A 64-residue minibinder for a cytosolic fatty-acid binding protein from Hymenolepididae

An arginine stands out at this site, a long, positively charged side chain at the end of a largely hydrophobic stretch of helix. It belongs to the target, a protein from the tapeworm family Hymenolepididae that contains a cytosolic fatty-acid binding domain. All structures and binding effects described here are computed estimates, and only experiments could confirm them.

Target sequence: MEPFIGCWKYQTHENFDKFLNCVGVPYLISKIAVRMPASLSFARTENPDEYRTELSTITKTTGGIFKVGEGFQESTMRGGFMDSKIWLEDGVMKQEQNTDKGLIRTTRKIEGDTMFVTYNVGNIDSSQTYVKTS

Starting binder sequence: SQFERDLRIVFEEIMSEEEFFDLLRRVKASDLSIDEYIAKYAKDKGLSDDQHKALLRVVKELFQ

Predicted complex (target, then binder):
Amino acid sequence: MEPFIGCWKYQTHENFDKFLNCVGVPYLISKIAVRMPASLSFARTENPDEYRTELSTITKTTGGIFKVGEGFQESTMRGGFMDSKIWLEDGVMKQEQNTDKGLIRTTRKIEGDTMFVTYNVGNIDSSQTYVKTS
Amino acid sequence: SQFERDLRIVFEEIMSEEEFFDLLRRVKASDLSIDEYIAKYAKDKGLSDDQHKALLRVVKELFQ
Repeated sequence: MEPFIGCWKYQTHENFDKFLNCVGVPYLISKIAVRMPASLSFARTENPDEYRTELSTITKTTGGIFKVGEGFQESTMRGGFMDSKIWLEDGVMKQEQNTDKGLIRTTRKIEGDTMFVTYNVGNIDSSQTYVKTS
Repeated sequence: SQFERDLRIVFEEIMSEEEFFDLLRRVKASDLSIDEYIAKYAKDKGLSDDQHKALLRVVKELFQ
């Protein structure tokens, strides 16, 4: 987890508006959302092997508290919670989120000060980049 | 759709995208309700009734 700890600023995307629409964000809102500033963070809690993740936009903050490899409840931008799990494979962070629109599969990989993120739901693939700010 | 027309009014007649994100930040930081803040903004900028309503609906949707 150590390389992921800190704050990351959203930089670029590919196809993320279609990904958002597929998971239930209204199409025109998704067009605005991909241009909106956002930040992602991972932090340790006071408890061993426990982490906090937060995704913040101008209007909302979502996330949850998790242990690597264990299921947890993650808040969503649309309100409510979803079943989520985060784990590591060969230094790549992987996440699965169970939604009413299908299983979301996410990977996060760090190269220097850049985090490369991929998303899949059904036949839709998307990506983002984030740059470390702290 | 109504929301498509509202977006066109906001971004073609009222403000840039950058100015819109600044407005969202100010709304979030304000003690005023969304309705009160946008009404004050509409008065200060001399917006028409249609522009005021379009802006209000778009901002509310993003805070929903």

The arginine is the target's Arg35, on a helix that also presents Leu28, Ile29 and Ile32. Met36 and Pro37 follow in a loop, and a second loop runs from Thr57 to Lys60 before entering a strand at Thr61. The binder meets this surface with its first, second and fourth helices. Each variant is compared with the parent sequence, meaning the best design so far, which is initially the starting binder.

The p.Phe3Leu variant is predicted to associate with the target less readily than the parent sequence. Phe3, in the binder's first helix, rests against the target's Leu28 and Ile29. With leucine there, no reliable bound arrangement emerges. Leucine is still hydrophobic, so the loss may reflect its smaller size or the absence of a broad, flat ring.

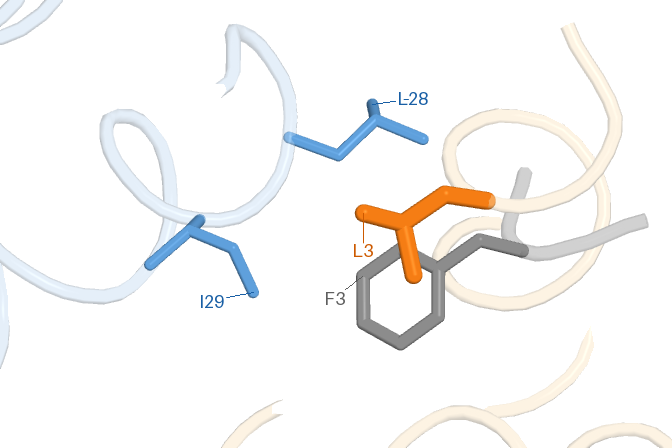
The p.Phe3Leu substitution beside the target's Leu28 and Ile29, with the old side chain in gray, the new one in orange and target residues in blue. Each close-up shows one of several predicted models, with close polar atoms joined by dashes; the text goes by what most predictions agree on, which may be fewer bonds.

The binder is altered by p.Glu17Ser, and its predicted grip on the target loosens. Glu17, in the second helix, lies along the target's Arg35 and forms a salt bridge with it. Serine is short and uncharged, so it cannot supply that pairing, and the variant cannot be placed on the target with confidence.

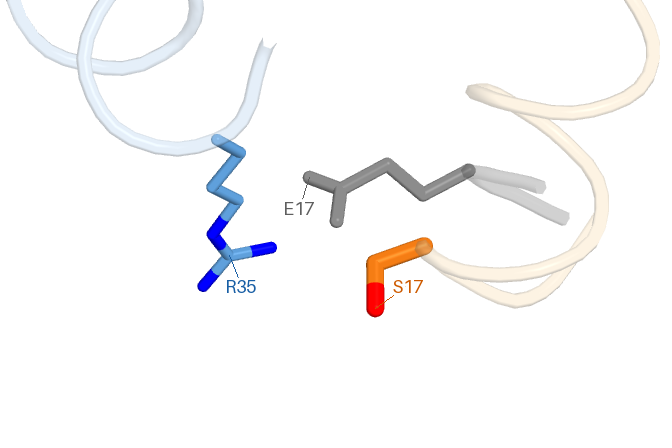
Position 17 in the p.Glu17Ser variant, shown with the target's Arg35.

The computed affinity conferred by p.Phe63Val trails that of the parent sequence by a wide margin. Phe63, in the binder's fourth helix, covers the target's Thr59, whereas the valine variant has no dependable binding geometry. Valine probably reaches too short a distance to replace the ring, and its branching near the backbone also suits a helix less well.

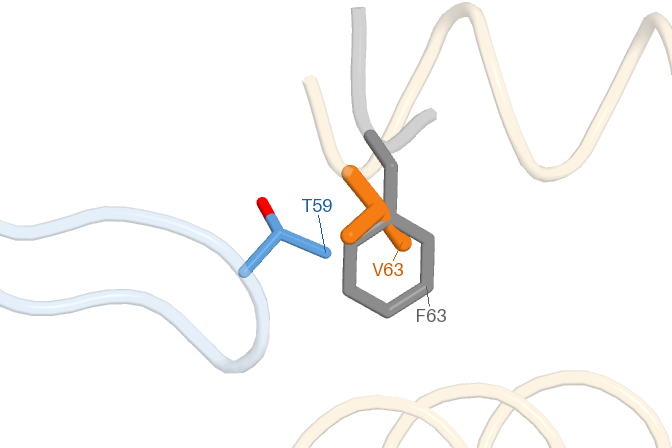
The p.Phe63Val substitution next to the target's Thr59.

Engineered into the parent sequence, p.Phe21Tyr weakens predicted binding. Phe21, in the binder's second helix, sits among the target's Ile32, Arg35, Met36, Pro37 and Ile58, spanning the helix and both loops. The tyrosine variant's placement is uncertain. Its only addition is a hydroxyl, which suggests that these mostly nonpolar surroundings lack either room or a hydrogen-bond partner for it.

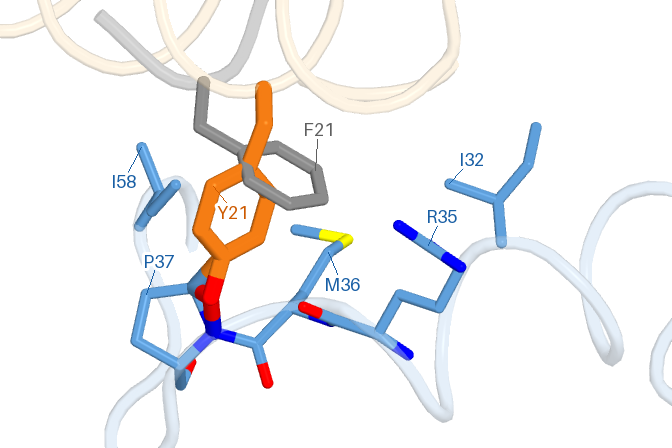
The p.Phe21Tyr substitution among the target's Ile32, Arg35, Met36, Pro37 and Ile58.

If the binder undergoes p.Glu17Tyr, its complex is expected to form less readily. Tyrosine still lies against the target's Arg35, but the salt bridge is gone and the binder shifts. Its Glu4 picks up the target's Tyr27, while its Phe21 leaves Arg35. The backbone hydrogen bonds from binder Leu62 to target Thr59 and from binder Gln64 to target Lys60 also disappear. A ring seems a poor exchange for the charge.

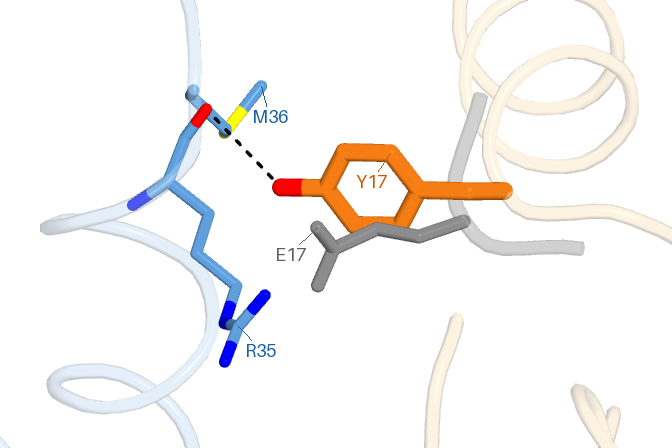
Position 17 in the p.Glu17Tyr variant, with the target's Arg35 and Met36.

The p.Ser1Gln variant is modelled as associating less readily than the parent sequence. Ser1, at the binder's amino terminus, has no stable contact with the target, yet glutamine there leaves the complex poorly defined. The contacts do not explain this result.

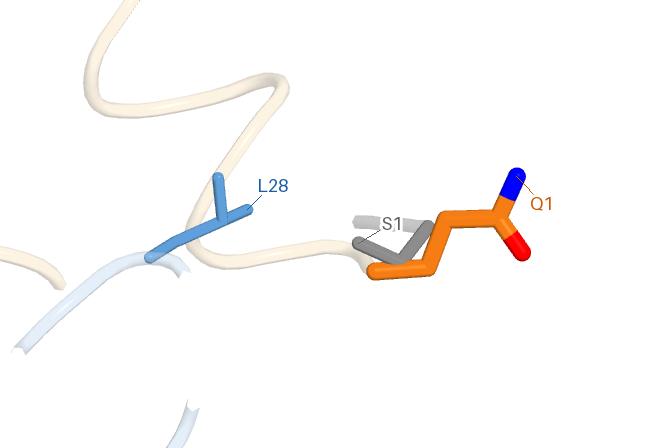
The p.Ser1Gln variant laid onto the parent's bound position, near the target's Leu28.

With p.Phe21Arg, the binder's computed hold on the target slackens greatly. The ring that nestles between the target's Ile32, Met36 and Ile58 gives way to a flexible, charged chain, and no convincing complex is obtained. Burying a positive charge there, close to the target's own Arg35, is likely to be costly. The starting binder remains the parent sequence.

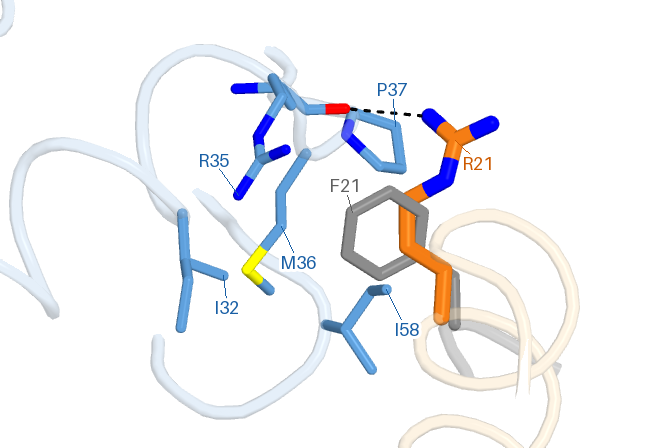
The p.Phe21Arg substitution with the target's Ile32, Arg35, Met36, Pro37 and Ile58.

The predicted affinity conferred by p.Leu62Phe exceeds that of the parent sequence. Leu62, in the binder's fourth helix, touches the target's Ile29 and makes a backbone hydrogen bond to Thr59. Phenylalanine keeps both and extends to Ile32 and Met36. The larger ring appears to fill hydrophobic space that leucine leaves open. This variant becomes the parent sequence.

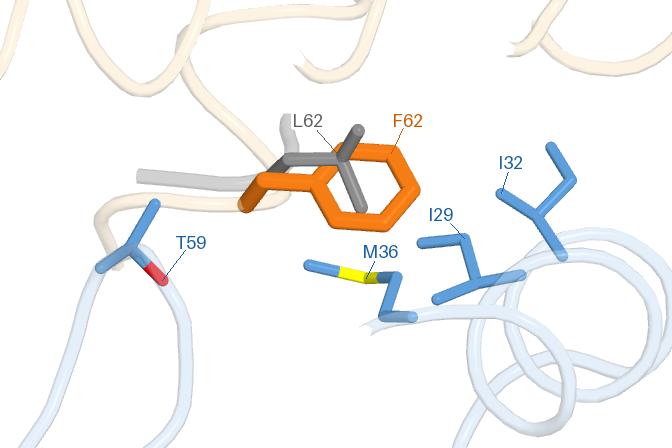
The p.Leu62Phe substitution with the target's Ile29, Ile32, Met36 and Thr59.

Introduced into this new parent, p.Leu7Lys loosens modelled binding. In the parent, Leu7 of the binder's first helix leans on the target's Leu28, while lysine contacts Ile32 instead. Lysine's hydrocarbon stem can pack, but its charged tip is probably unwelcome on this greasy face of the target helix. Leu7 stays.

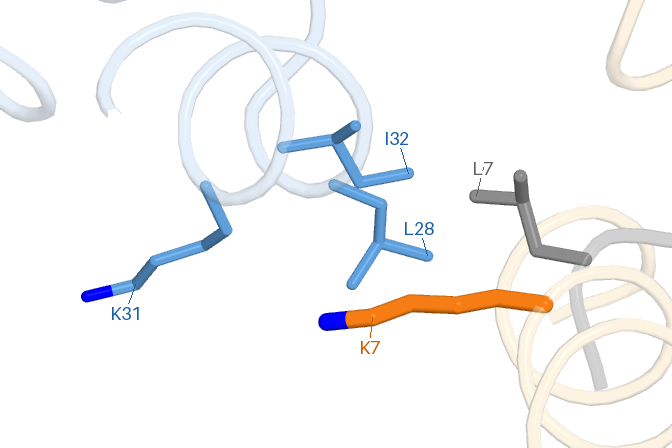
Position 7 in the p.Leu7Lys variant, with the target's Leu28, Lys31 and Ile32.

When the binder takes p.Lys28Arg, the complex is predicted to form more readily. Lys28, in the binder's second helix, rests on the target's Thr59 and hydrogen-bonds to its backbone. Arginine bonds instead to the backbone of Thr57 and Ile58, adds a hydrogen bond to Thr61, and lies along Ile58, Thr59 and Lys60. The charge is unchanged, so the gain plausibly comes from the guanidinium group, which can donate hydrogen bonds in several directions. Arg28 is carried forward with Phe62.

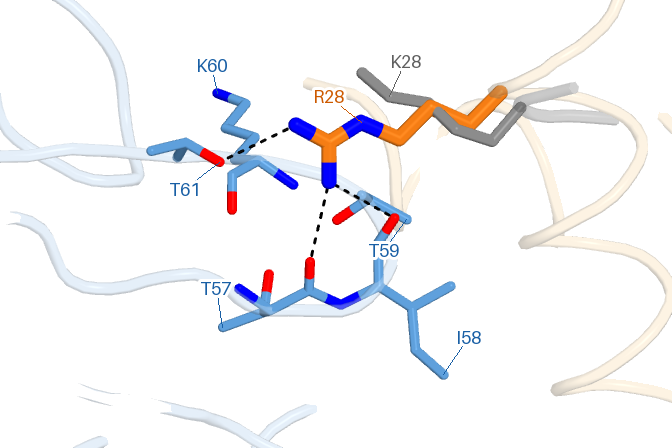
The p.Lys28Arg substitution beside the target's segment from Thr57 to Thr61.

The p.Arg28Asn variant is expected to associate far less readily than the parent sequence. Of arginine's network, asparagine retains only the hydrogen bond to the backbone of the target's Ile58. The bonds to Thr57 and Thr61 go, as does the packing along the loop. A short, neutral amide seems unable to span this segment, and Arg28 stays.

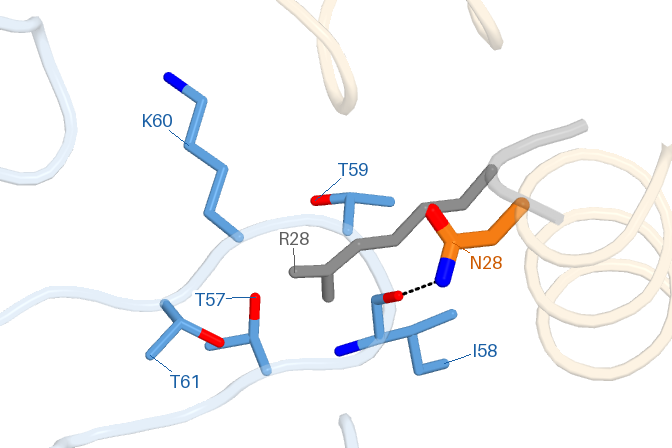
The p.Arg28Asn substitution with the target's Thr57, Ile58, Thr59, Lys60 and Thr61.

The binder receives p.Phe21Tyr again, now alongside Arg28 and Phe62, and its predicted grip is much weakened. Here Phe21 contacts the target's Ile32, Arg35, Met36 and Ile58. Tyrosine keeps Met36 and Ile58 and gains Pro37, but loses Ile32 and Arg35, and the binder's Glu17 stops packing against Arg35. The hydroxyl may push the ring away from the target helix, consistent with the earlier tyrosine result.

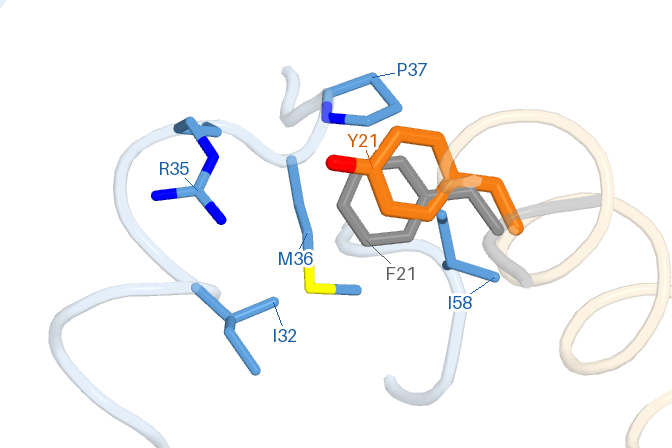
The p.Phe21Tyr substitution in the parent carrying Arg28 and Phe62, with the target's Ile32, Arg35, Met36, Pro37 and Ile58.

The modelled affinity of the p.Glu61Ala variant surpasses that of the parent sequence. Position 61, in the binder's fourth helix, only grazes the target's Ile29 as either glutamate or alanine, so contacts do not account for the gain. Alanine may stabilize the helix or remove a charge from the edge of a hydrophobic patch. Ala61 joins Arg28 and Phe62 in the parent sequence.

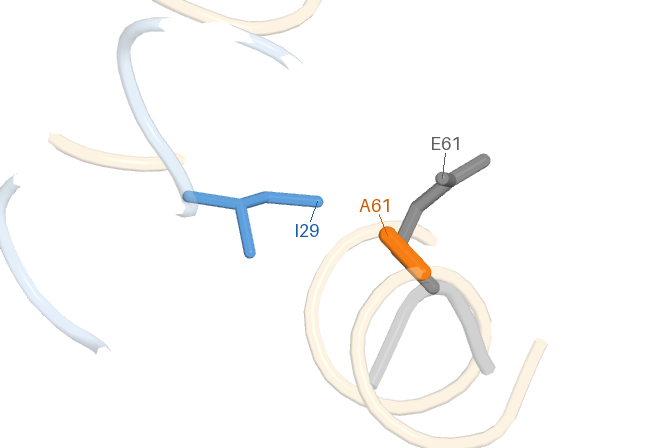
The p.Glu61Ala substitution near the target's Ile29.

Placed in the parent sequence, p.Arg25Ser leaves predicted binding about the same. Arg25, in the binder's second helix, lies against the target's Ile58, which serine scarcely reaches. That contact apparently contributes little, and the positive charge seems dispensable. With no clear gain, the parent keeps Arg25.

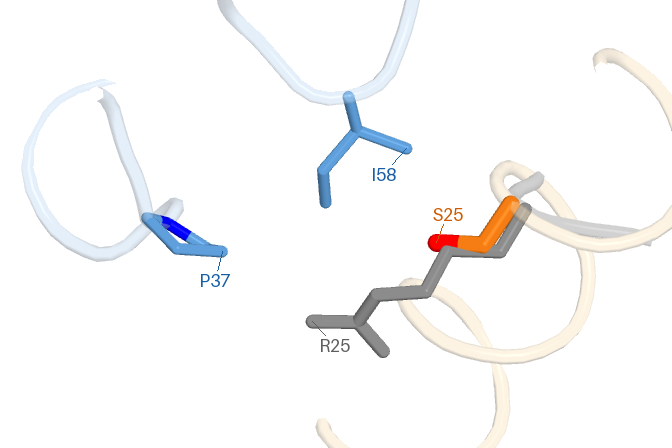
Position 25 in the p.Arg25Ser variant, with the target's Pro37 and Ile58.

If this parent undergoes p.Glu17Tyr, its complex is computed to form far less readily. Tyrosine packs against the target's Ile32 as well as Arg35, and the binder's Gln64 gains a backbone hydrogen bond to the target's Lys60. The salt bridge to Arg35 is again lost, however, and the added contacts do not appear to compensate.

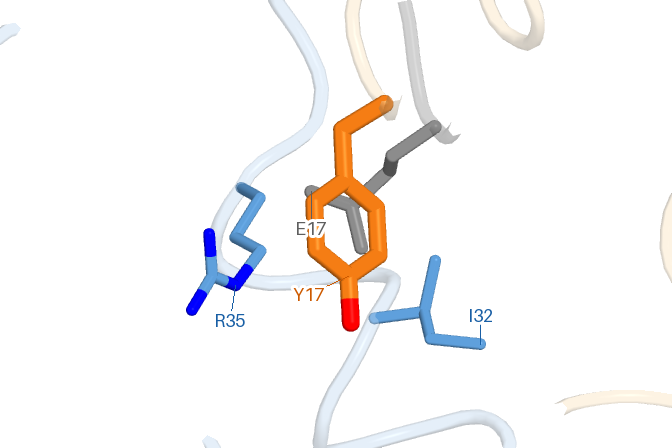
The p.Glu17Tyr substitution with the target's Ile32 and Arg35.

The p.Arg25Trp variant is predicted to bind less readily than the parent sequence. Tryptophan rests on the target's Ile58 just as arginine does, so the contacts give no clear cause. Since serine is tolerated here, the rigid bulk of the indole is a likelier problem than the missing charge.

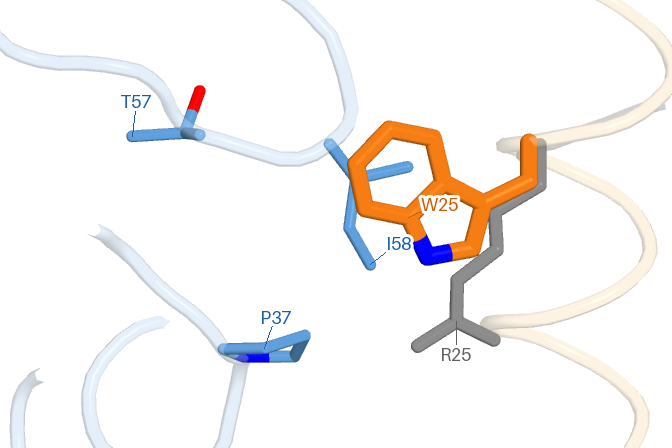
The p.Arg25Trp substitution beside the target's Pro37, Thr57 and Ile58.

The binder is changed by p.Arg28Gln, and its modelled grip loosens sharply. Where arginine ties together the target's segment from Thr57 to Thr61, glutamine yields no trustworthy bound position. Although longer than asparagine, it is still neutral and shorter than arginine. The two amides together suggest that hydrogen-bonding ability is insufficient without arginine's reach or charge.

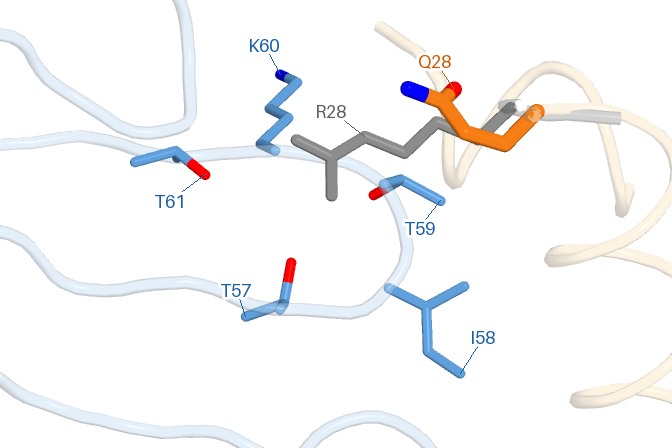
Position 28 in the p.Arg28Gln variant, with the target's segment from Thr57 to Thr61.

The expected affinity conferred by the reversion p.Phe62Leu falls far below that of the parent sequence. The backbone hydrogen bond to the target's Thr59 survives, but packing against Ile29, Ile32 and Met36 is lost. The position has now been changed in both directions, and both results point to the ring's hydrophobic coverage as the source of its advantage.

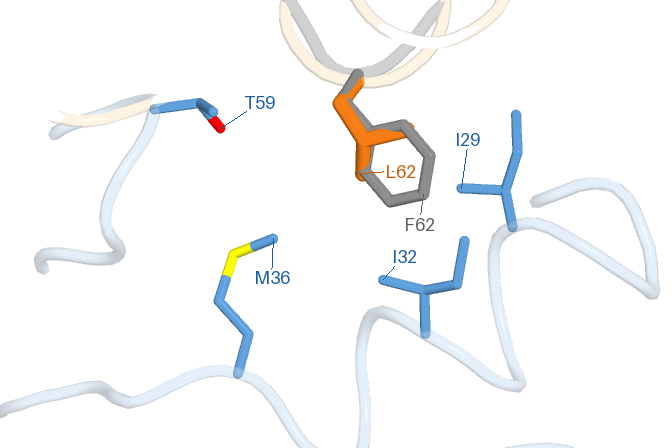
The p.Phe62Leu substitution with the target's Ile29, Ile32, Met36 and Thr59.

Built into the parent sequence, p.Glu17Asp greatly weakens predicted binding. Aspartate keeps the salt bridge to the target's Arg35 but no longer packs along that side chain. The binder's Gln64 gains a backbone hydrogen bond to the target's Lys60, while its Phe3 loses the target's Leu28. Charge alone is therefore unlikely to be enough, and the shorter acid may hold its bridge at the expense of fit elsewhere. The parent sequence is unchanged.

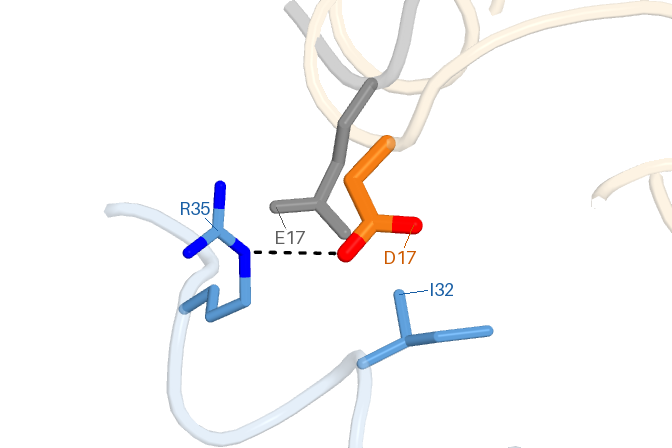
The p.Glu17Asp substitution with the target's Ile32 and Arg35.

The best design overall carries p.Lys28Arg, p.Glu61Ala and p.Leu62Phe. It is predicted to bind far better than the starting binder, and its interface is modelled with confidence.

Final binder sequence: SQFERDLRIVFEEIMSEEEFFDLLRRVRASDLSIDEYIAKYAKDKGLSDDQHKALLRVVKAFFQ

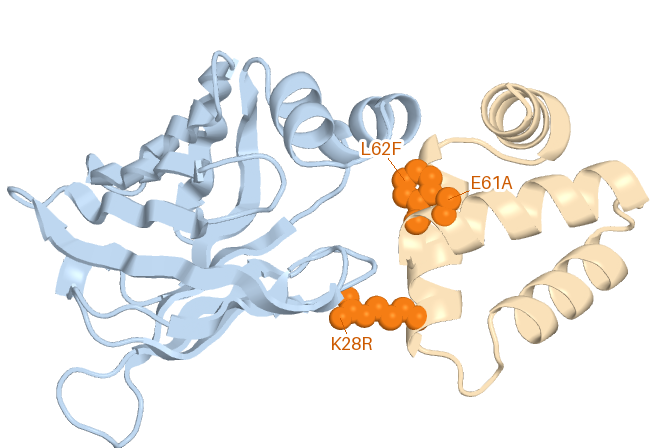
The whole final complex, with the target in pale blue, the binder in pale orange and the side chains that differ from the start as orange spheres.

For this target, the predictions favor a hydrophobic center flanked by long, charged side chains. Phenylalanine is preferred at binder position 21, against the target's Ile32, Arg35, Met36 and Ile58, and at position 62, against Ile29, Ile32 and Met36. Binder Phe3 and Leu7 cover the nonpolar face of the target helix, and Phe63 covers the target's Thr59. Binder Phe11 and Leu24 add packing on the target's Ile32 and Thr59, respectively, though neither is tested by substitution. On one flank, the target's Arg35 is best served by glutamate at binder position 17, which offers both charge and packing. On the other, the target's segment from Thr57 to Thr61 favors arginine at binder position 28, hydrogen-bonded to the loop backbone and to Thr61.

At the margins, the predictions prefer alanine to glutamate at binder position 61 and serine to glutamine at position 1, and they accept serine but disfavor tryptophan at position 25. They argue against shrinking the rings at binder positions 3, 62 and 63, adding a hydroxyl or positive charge at 21, placing lysine at 7, and shortening or neutralizing the side chains at 17 and 28.